Researcher: Which surface of the target does this nanobody cover?

Modeller: It lies across a row of strands and their adjoining loops, where charged and polar side chains surround scattered hydrophobic ones. The target is a disease resistance R13L4/SHOC-2-like LRR domain-containing protein from Gossypium. All structures and effects here come from computation, not experiment.

Researcher: The target sequence is: MNLRGTIPSQLGKLSFLLSLDLSSNNFYGHLPTELGQLHRLRIIQLSYNGLNGEIPTWLGNLHRVQRLEMKNNNFTGTIHQTLVNMSNLEILNLEFNQLSVQAPSSIVNISSLKAIDPIK

The starting nanobody, numbered sequentially along its chain, is: QVQLAETGGGLVQPGGARTLSCAASESVLRFHIMGWYRQAPGKPRELVAEIWSSGRLNYGDSLKGRFTISRDNAANTVNLQMNNLAPEDTALYYCNAILLEDDDMYTYWGQGTQVTVSS

This is the structural model for those sequences.
């Protein structure tokens, strides 16, 4: 699918979702804060889009997420310490964005984390 | 209990090719994602390739064009064809499977198979 536009905030109402895959589309803009309502999510795959803004702090509210992939977007700024609240995170990929130099050390120390791809 | 078994590792000369195979104790069609990771000594484990239940394929960026993942439903395996191998591809290669069931995510790892590319 080659979808274009912003990610609709109405996706935040799909509270049953365990896996969100919007990768490889032409989405742009910021991630809508309403996605922070999807408390059942285990997998978030958003790689290969034109998403921008900073990595949202509300991701820290998604305590069940085990896999977060956001490579090949236009995210900027730093990775906030609130992401340490994703204590079940096992796989994290933020490569190929415009992020500042390194992930916070507290994210690297998450005991459940089994794989991290470098920020590039 | 899901079990994953990797085969196909070993010593390879530079420029050579190798196919890794991951056999699962359950149908490979049951998993949301199956794939391969690798880990060289002193380095973090990194994605090599994966297949999603949707049919989506995802590859590690440094591996573009050299590695191909496929699912063989008849053999109940997920295979990784590796071509043009170089010493930097030396690593322990792990099969990985993700099962989404009853609001839970279960992650399974094989014990790994070593691929060594002579320098």
């Amino acid at each position: 699918m080659n979808l274009r536009g912003t990610i609709p905030s109405q996706l935040g109402k799909l509270s049953f979702l365990l896996s969100l895959d919007l990768s490889s589309n032409n989405f742009y803009g910021h991630l809508p804060t309403e996605l922070g309502q999807l408390h059942r999510l285990r997998i978030i795959q958003l790689s290969y889009n034109g998403l921008n803004g900073e990595i949202p702090t509300w991701l820290g509210n998604l305590h069940r997420v085990q896999r977060l992939e956001m490579k090949n977007n236009n995210f900027t700024g730093t990775i906030h310490q609130t992401l340490v609240n994703m204590s079940n995170l096992e796989i994290l990929n933020l490569e190929f964005n415009q992020l500042s130099v390194q992930a916070p050390s507290s994210i690297v120390n998450i005991s459940s984390l089994k794989a991290i791809d470098p920020i590039k | 209990q899901v079990q994953l078994a990797e085969t196909g590792g070993g010593l390879v000369q530079p420029g050579g090719a190798r196919t890794l195979s991951c056999a699962a104790s359950e149908s490979v069609l049951r998993f949301h994602i199956m794939g391969w990771y690798r880990q060289a000594p002193g380095k973090p484990r990194e994605l090599v390739a994966e297949i999603w239940s949707s049919g989506r394929l995802n590859y590690g960026d440094s591996l573009k064009g050299r590695f191909t993942i496929s699912r063989d439903n008849a053999a109940n395996t997920v295979n990784l064809q590796m071509n043009n191998l170089a010493p930097e591809d030396t690593a322990l290669y792990y099969c990985n499977a993700i099962l989404l069931e009853d609001d839970d995510m279960y992650t399974y790892w094989g014990q790994g198979t070593q691929v060594t590319v002579s320098s």

Is E50->S/I98->M/D103->E in the nanobody a neutral change as far as binding goes?

Modeller: Yes, it is predicted to be neutral, so the starting design remains the current lead. In CDR2, S50 gives up a salt bridge to target R67 but escapes the like charge of target E69. In CDR3, M98 settles against target I43, Q66 and R67, while E103 holds target R40 by a backbone hydrogen bond instead of a salt bridge. Gains and losses may cancel.

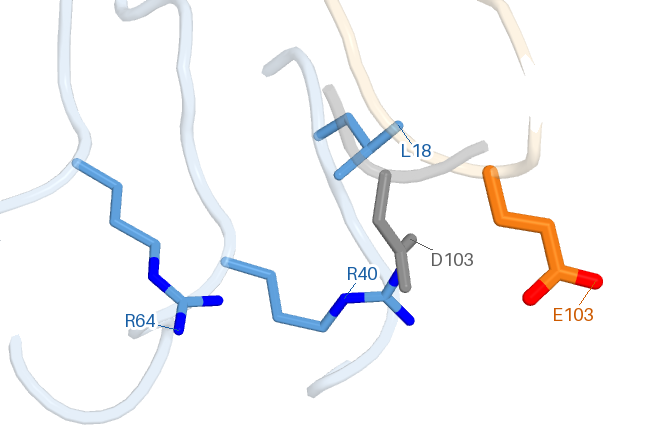
D103->E, with the old side chain in gray, the new one in orange and target L18, R40 and R64 in blue. Only one of the repeated predictions is pictured each time, with dashes for its possible hydrogen bonds; only those that persist from model to model count as bonds in the text.

Researcher: Is the R56->I/D104->N mutant predicted to bind more strongly?

Modeller: No, it is predicted to bind more weakly. R56 in CDR2 forms a salt bridge with target D21 and hydrogen bonds with target S23 and S24, whereas isoleucine only grazes D21. In CDR3, N104 reduces a salt bridge with target R42 to a hydrogen bond. Either lost charge pair could be responsible.

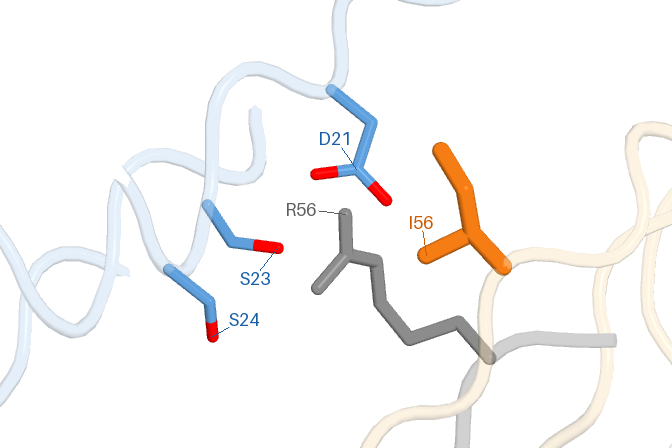
R56->I beside target D21, S23 and S24.

Researcher: Is E50->G/I98->M/D104->V a weaker or stronger partner for the target?

Modeller: Much weaker, by prediction, and it has no reliable placement on the target. It removes the acids that pair with target R67 and R42, a plausible cause, though its own contacts are unknown.

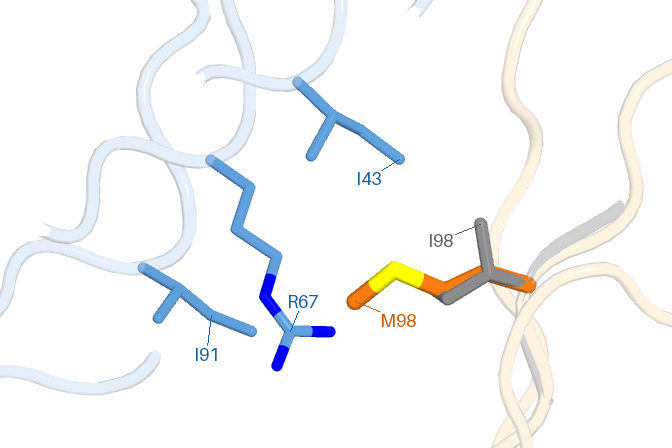
I98->M laid onto the earlier design's pose, near target I43, R67 and I91.

Researcher: Does R30->D/H32->F/M105->A reduce affinity?

Modeller: Yes, predicted affinity falls sharply, and no dependable complex emerges. In the current lead, R30 of CDR1 has no lasting contact, H32 hydrogen-bonds to target S19, and M105 of CDR3 rests on target R42, I43 and Q66. Alanine is probably too short to cover that patch, but the CDR1 substitutions may also contribute.

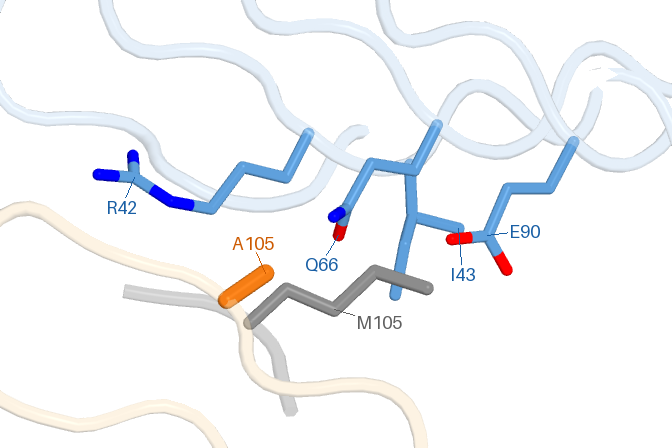
M105->A with target R42, I43, Q66 and E90.

Researcher: Is N58->Q/D103->L likely to hurt the interaction?

Modeller: Yes, it is expected to hurt, and the binding geometry is uncertain. N58 in CDR2 only brushes target Q45, but D103 forms a salt bridge with target R40. Leucine cannot supply that charge.

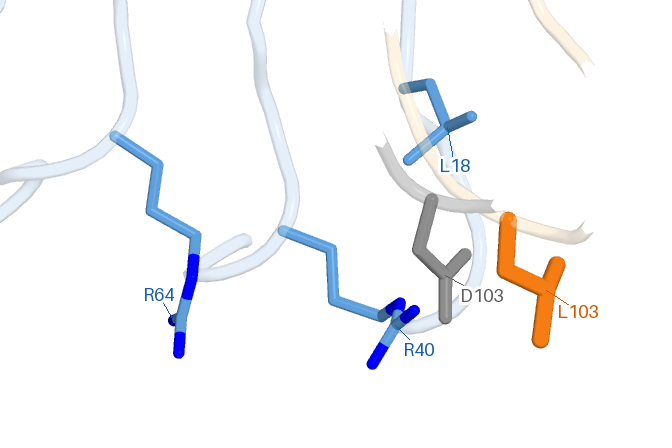
D103->L near target L18, R40 and R64.

Researcher: Is R56->Y/M105->I neutral for binding?

Modeller: No, it is computed to be detrimental. Y56 lies against target S23, Q45 and Y48 but loses the salt bridge to target D21, while I105 keeps methionine's packing partners. New hydrogen bonds from binder S54 and N58 apparently fail to make up for the missing charge pair and the hydrogen bonds lost at binder D61 and T107.

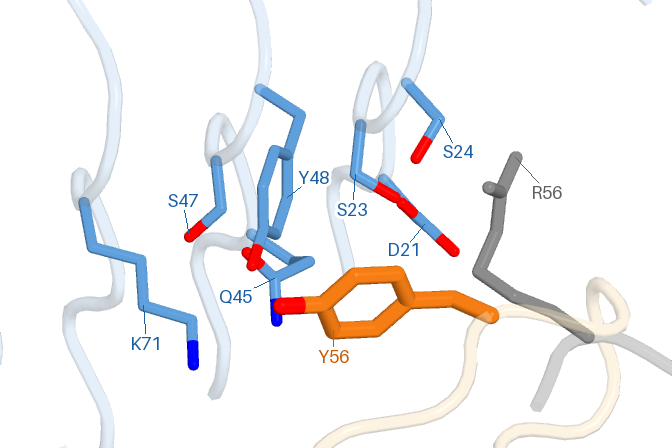
R56->Y among target D21, S23, Q45 and Y48.

Researcher: Is N58->V/D103->Y predicted to bind more strongly?

Modeller: No, far more weakly in the model, with no trustworthy arrangement to inspect. The acid facing target R40 is gone again, and a bulky ring may fit poorly beside that basic loop. The effect of V58 cannot be separated out.

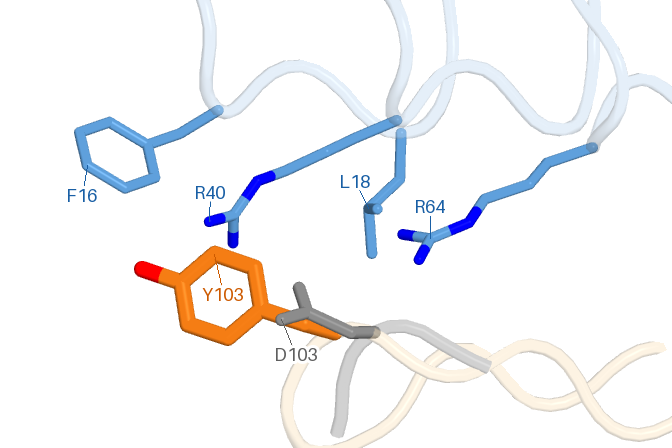
D103->Y with target F16, L18, R40 and R64.

Researcher: Does L100->E/T107->L make a weaker or stronger partner?

Modeller: Stronger, the prediction says, and this CDR3 mutant becomes the current lead. L107 trades threonine's hydrogen bond to target E90 for packing against target Q66. E100 gives up leucine's contact with target I43 and just reaches target L18. Binder I98 now covers I43 and binder M105 extends to L18, although binder H32 and D61 lose hydrogen bonds. The loop may be better seated overall, but neither substitution can take the credit alone.

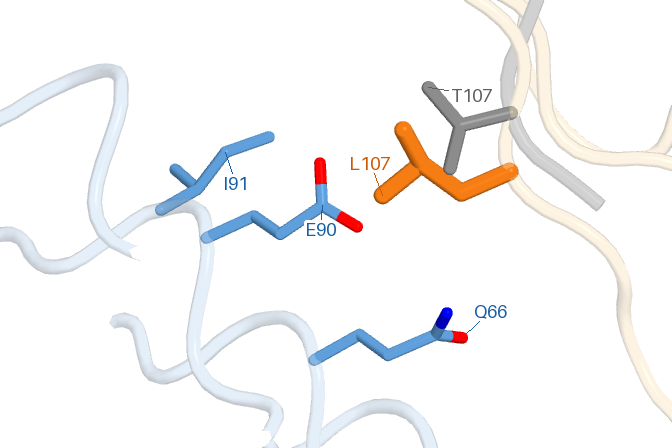
T107->L beside target Q66, E90 and I91.

Researcher: On that background, does H32->M/R56->G/M105->L reduce affinity?

Modeller: Yes, modelled affinity decreases. Binder position 32 is marginal before and after, and L105 keeps most of methionine's partners, missing target S19. G56 loses the bonds to target D21 and S23, and binder W52 also comes off D21. Releasing that aspartate seems the likeliest cost.

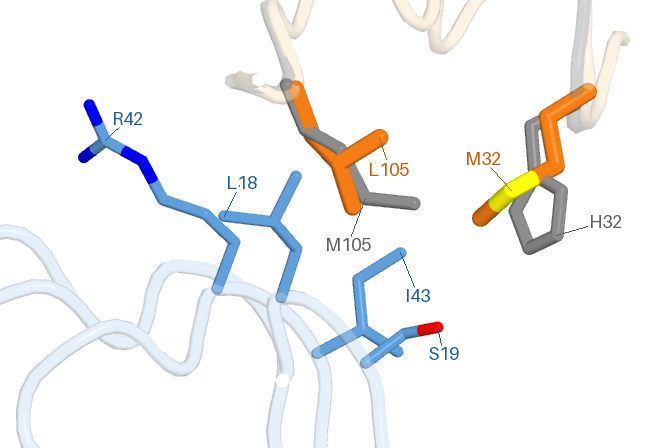
M105->L and H32->M with target L18, S19, R42 and I43.

Researcher: Would I33->E/D104->Q/M105->Y harm the interaction?

Modeller: Yes, severe harm is predicted, and the mutant cannot be placed with confidence. In the current lead, I33 of CDR1 skims target R67, D104 pairs with target R42 and R64, and M105 nestles against target L18, S19, R42 and I43. Neutralizing the acid while enlarging its neighbor may unseat CDR3.

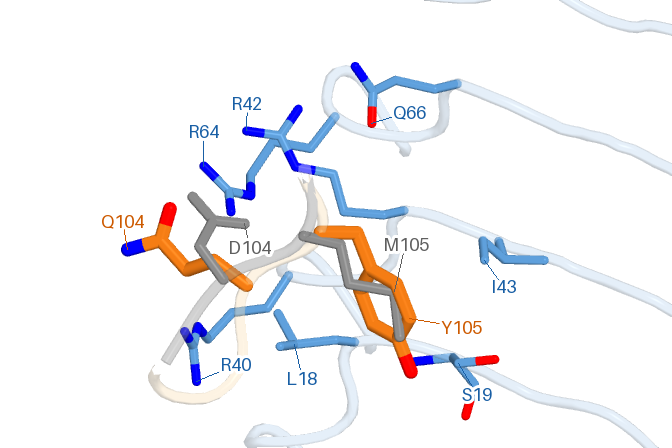
M105->Y and D104->Q laid onto the earlier design's pose, near target L18, R42, I43 and R64.

Researcher: Is I98->Y/D104->E/L107->Y a neutral change?

Modeller: No, it is predicted to be strongly detrimental. Y98 still packs against target I43, and Y107 keeps target Q66 while adding a hydrogen bond to target E90. The longer E104, however, retains target R42 but loses R64. In the framework, binder R45 loses a backbone hydrogen bond with target I116, and binder D61 leaves target F96. Local gains may come at the expense of the wider fit.

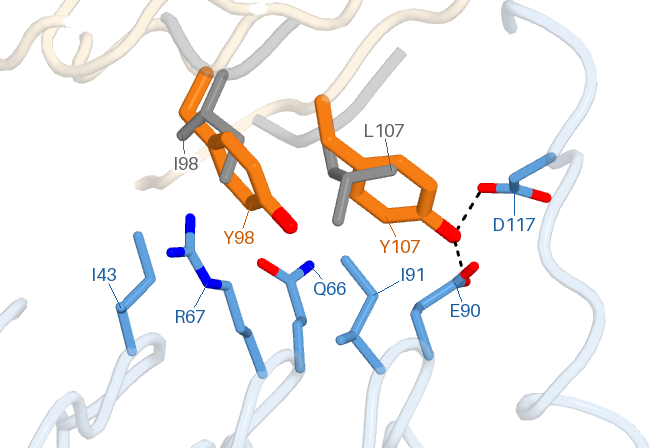
L107->Y and I98->Y with target I43, Q66, R67 and E90.

Researcher: Is R56->K/N58->S/N96->I expected to bind more strongly?

Modeller: No, predicted binding is comparable, so it is not carried forward. Lysine reproduces arginine's salt bridge to target D21 and hydrogen bond to target S23, suggesting that either base serves. Binder position 58 still has no stable contact, and position 96 remains at the fringe of target I91.

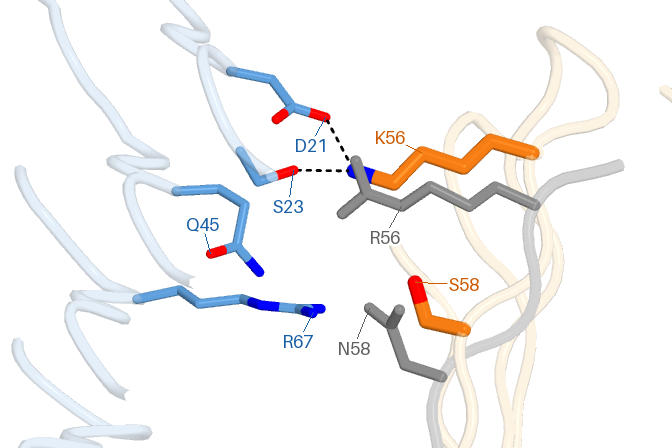
R56->K and N58->S near target D21, S23, Q45 and R67.

Researcher: Is Y59->N/D103->G/L107->I a weaker or stronger partner?

Modeller: Far weaker, as modelled. N59 loses a faint contact with target K71, and I107 still meets target Q66. G103 keeps the backbone hydrogen bond to target R40 but forfeits the salt bridge. That loss, perhaps with glycine's added flexibility, could explain the drop.

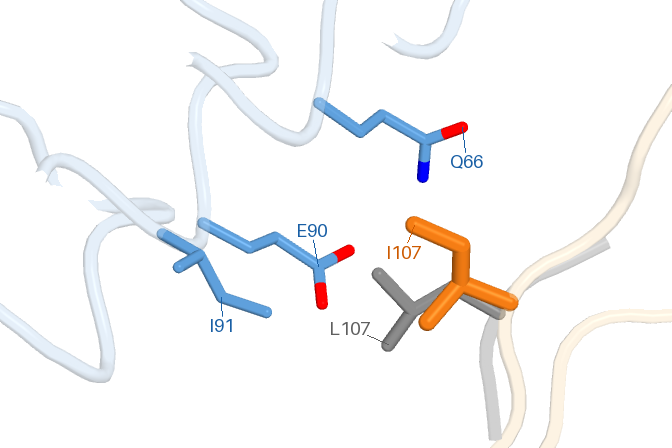
L107->I beside target Q66, E90 and I91.

Researcher: Does R56->L/M105->L lower affinity?

Modeller: Yes, computed affinity drops steeply. L105 leaves target S19 but stays on target L18, R42 and I43, adding a backbone hydrogen bond to R42. L56 finds no lasting partner, so the lost bonds to target D21 and S23 are the stronger suspect.

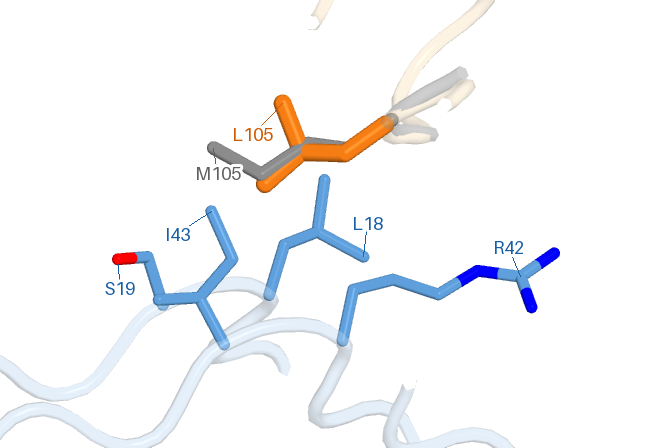
M105->L with target L18, S19, R42 and I43.

Researcher: Is E50->D/L107->R likely to hurt?

Modeller: Yes, it is expected to hurt badly, and no convincing complex is found. The shorter D50 might reach target R67 less easily, while R107 replaces the leucine on target Q66 with a positive charge near that same arginine. Both explanations are conjecture.

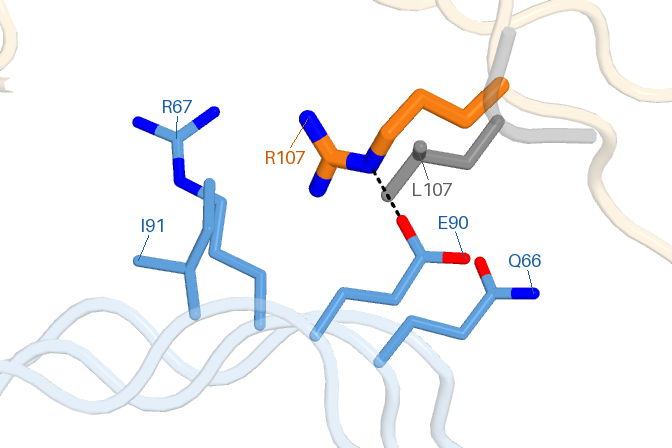
L107->R near target Q66, R67, E90 and I91.

Researcher: Is W52->Y/R56->K/I98->Y neutral as far as binding goes?

Modeller: No, it is predicted to be beneficial, and it becomes the current lead. In CDR2, Y52 exchanges tryptophan's packing on target D21 for a hydrogen bond to target Q45, which may suit these polar strands. K56 keeps the D21 salt bridge, though not the bond to target S23, and Y98 stays on target I43. Binder E100 now packs against target L18, and binder M105 gains a backbone hydrogen bond to target R42. K56 and Y98 each appear in earlier mutants that bring no gain, so Y52 or the combination may be responsible.

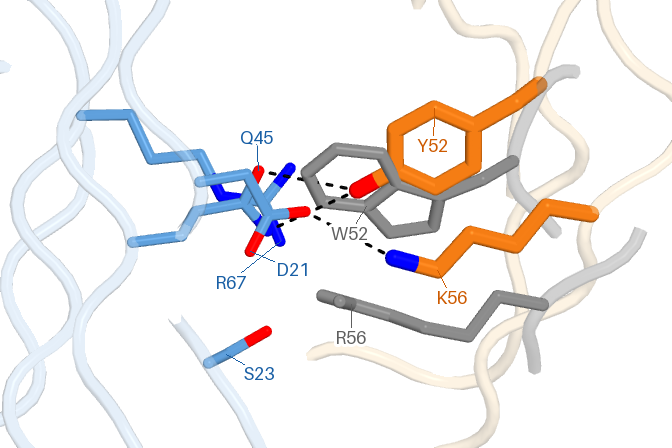
W52->Y and R56->K with target D21, S23, Q45 and R67.

Researcher: From there, is I33->M/K56->G predicted to bind more strongly?

Modeller: No, predicted binding is much weaker. M33, like isoleucine, only brushes target I43 and R67. G56 abolishes the salt bridge to target D21, the clearest change and the probable cause.

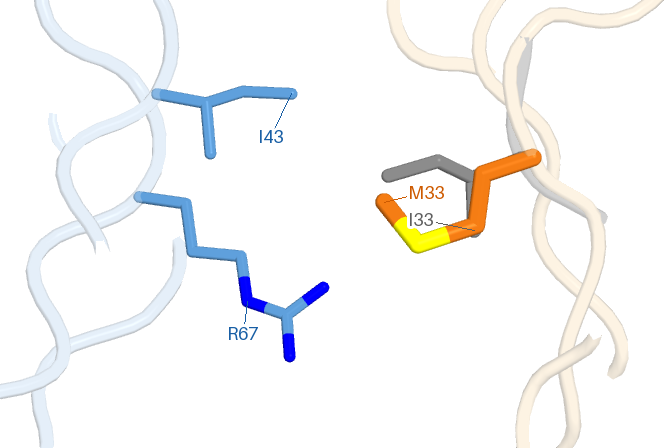
I33->M beside target I43 and R67.

Researcher: Is E50->D/M105->I/L107->I a weaker or stronger partner?

Modeller: Weaker, according to the prediction. D50 still pairs with target R67. I105 keeps its packing but loses the backbone hydrogen bond to target R42, and I107 retains target E90 while leaving Q66. Isoleucine branches close to the backbone and may fit this loop less well, although binder K56 and D61 gain contacts, so the explanation is incomplete.

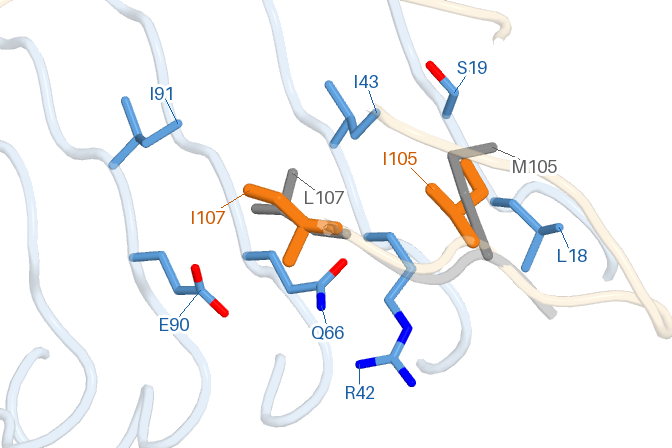
M105->I and L107->I with target L18, R42, I43, Q66 and E90.

Researcher: Which design is best overall?

Modeller: The one carrying W52->Y/R56->K/I98->Y/L100->E/T107->L. It is predicted to bind far better than the start, with moderate confidence in its interface. Its sequence is: QVQLAETGGGLVQPGGARTLSCAASESVLRFHIMGWYRQAPGKPRELVAEIYSSGKLNYGDSLKGRFTISRDNAANTVNLQMNNLAPEDTALYYCNAYLEEDDDMYLYWGQGTQVTVSS

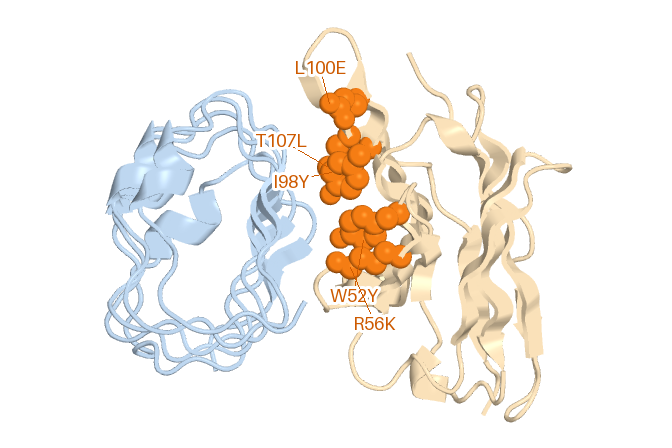
The whole final complex, with the target in pale blue, the binder in pale orange and side chains that differ from the start as orange spheres.

Researcher: What does this target want from a binder?

Modeller: The predictions favor matched charges around a packed center. Binder position 56 should be lysine or arginine, facing target D21. Aspartates at 103 and 104 suit the basic loops bearing target R40, R42 and R64. Binder E50 pairs with target R67, although one mutant loses that pair without a net cost.

For packing, the predictions favor binder M105 across target L18, R42 and I43, L107 on target Q66 and E90, Y98 on I43 and E100 on L18, with Y52 hydrogen-bonding to target Q45. The framework takes part too: binder Y37, P44, R45 and W109 cover target I91 and K114 to I116, while binder D61 engages target Y48 and K71.

Because the substitutions come in groups, each preference is an inference. The predictions argue against an uncharged residue at binder position 56, against removing the acid at 103 or 104, and against replacing M105 or L107, even with similar hydrophobic side chains.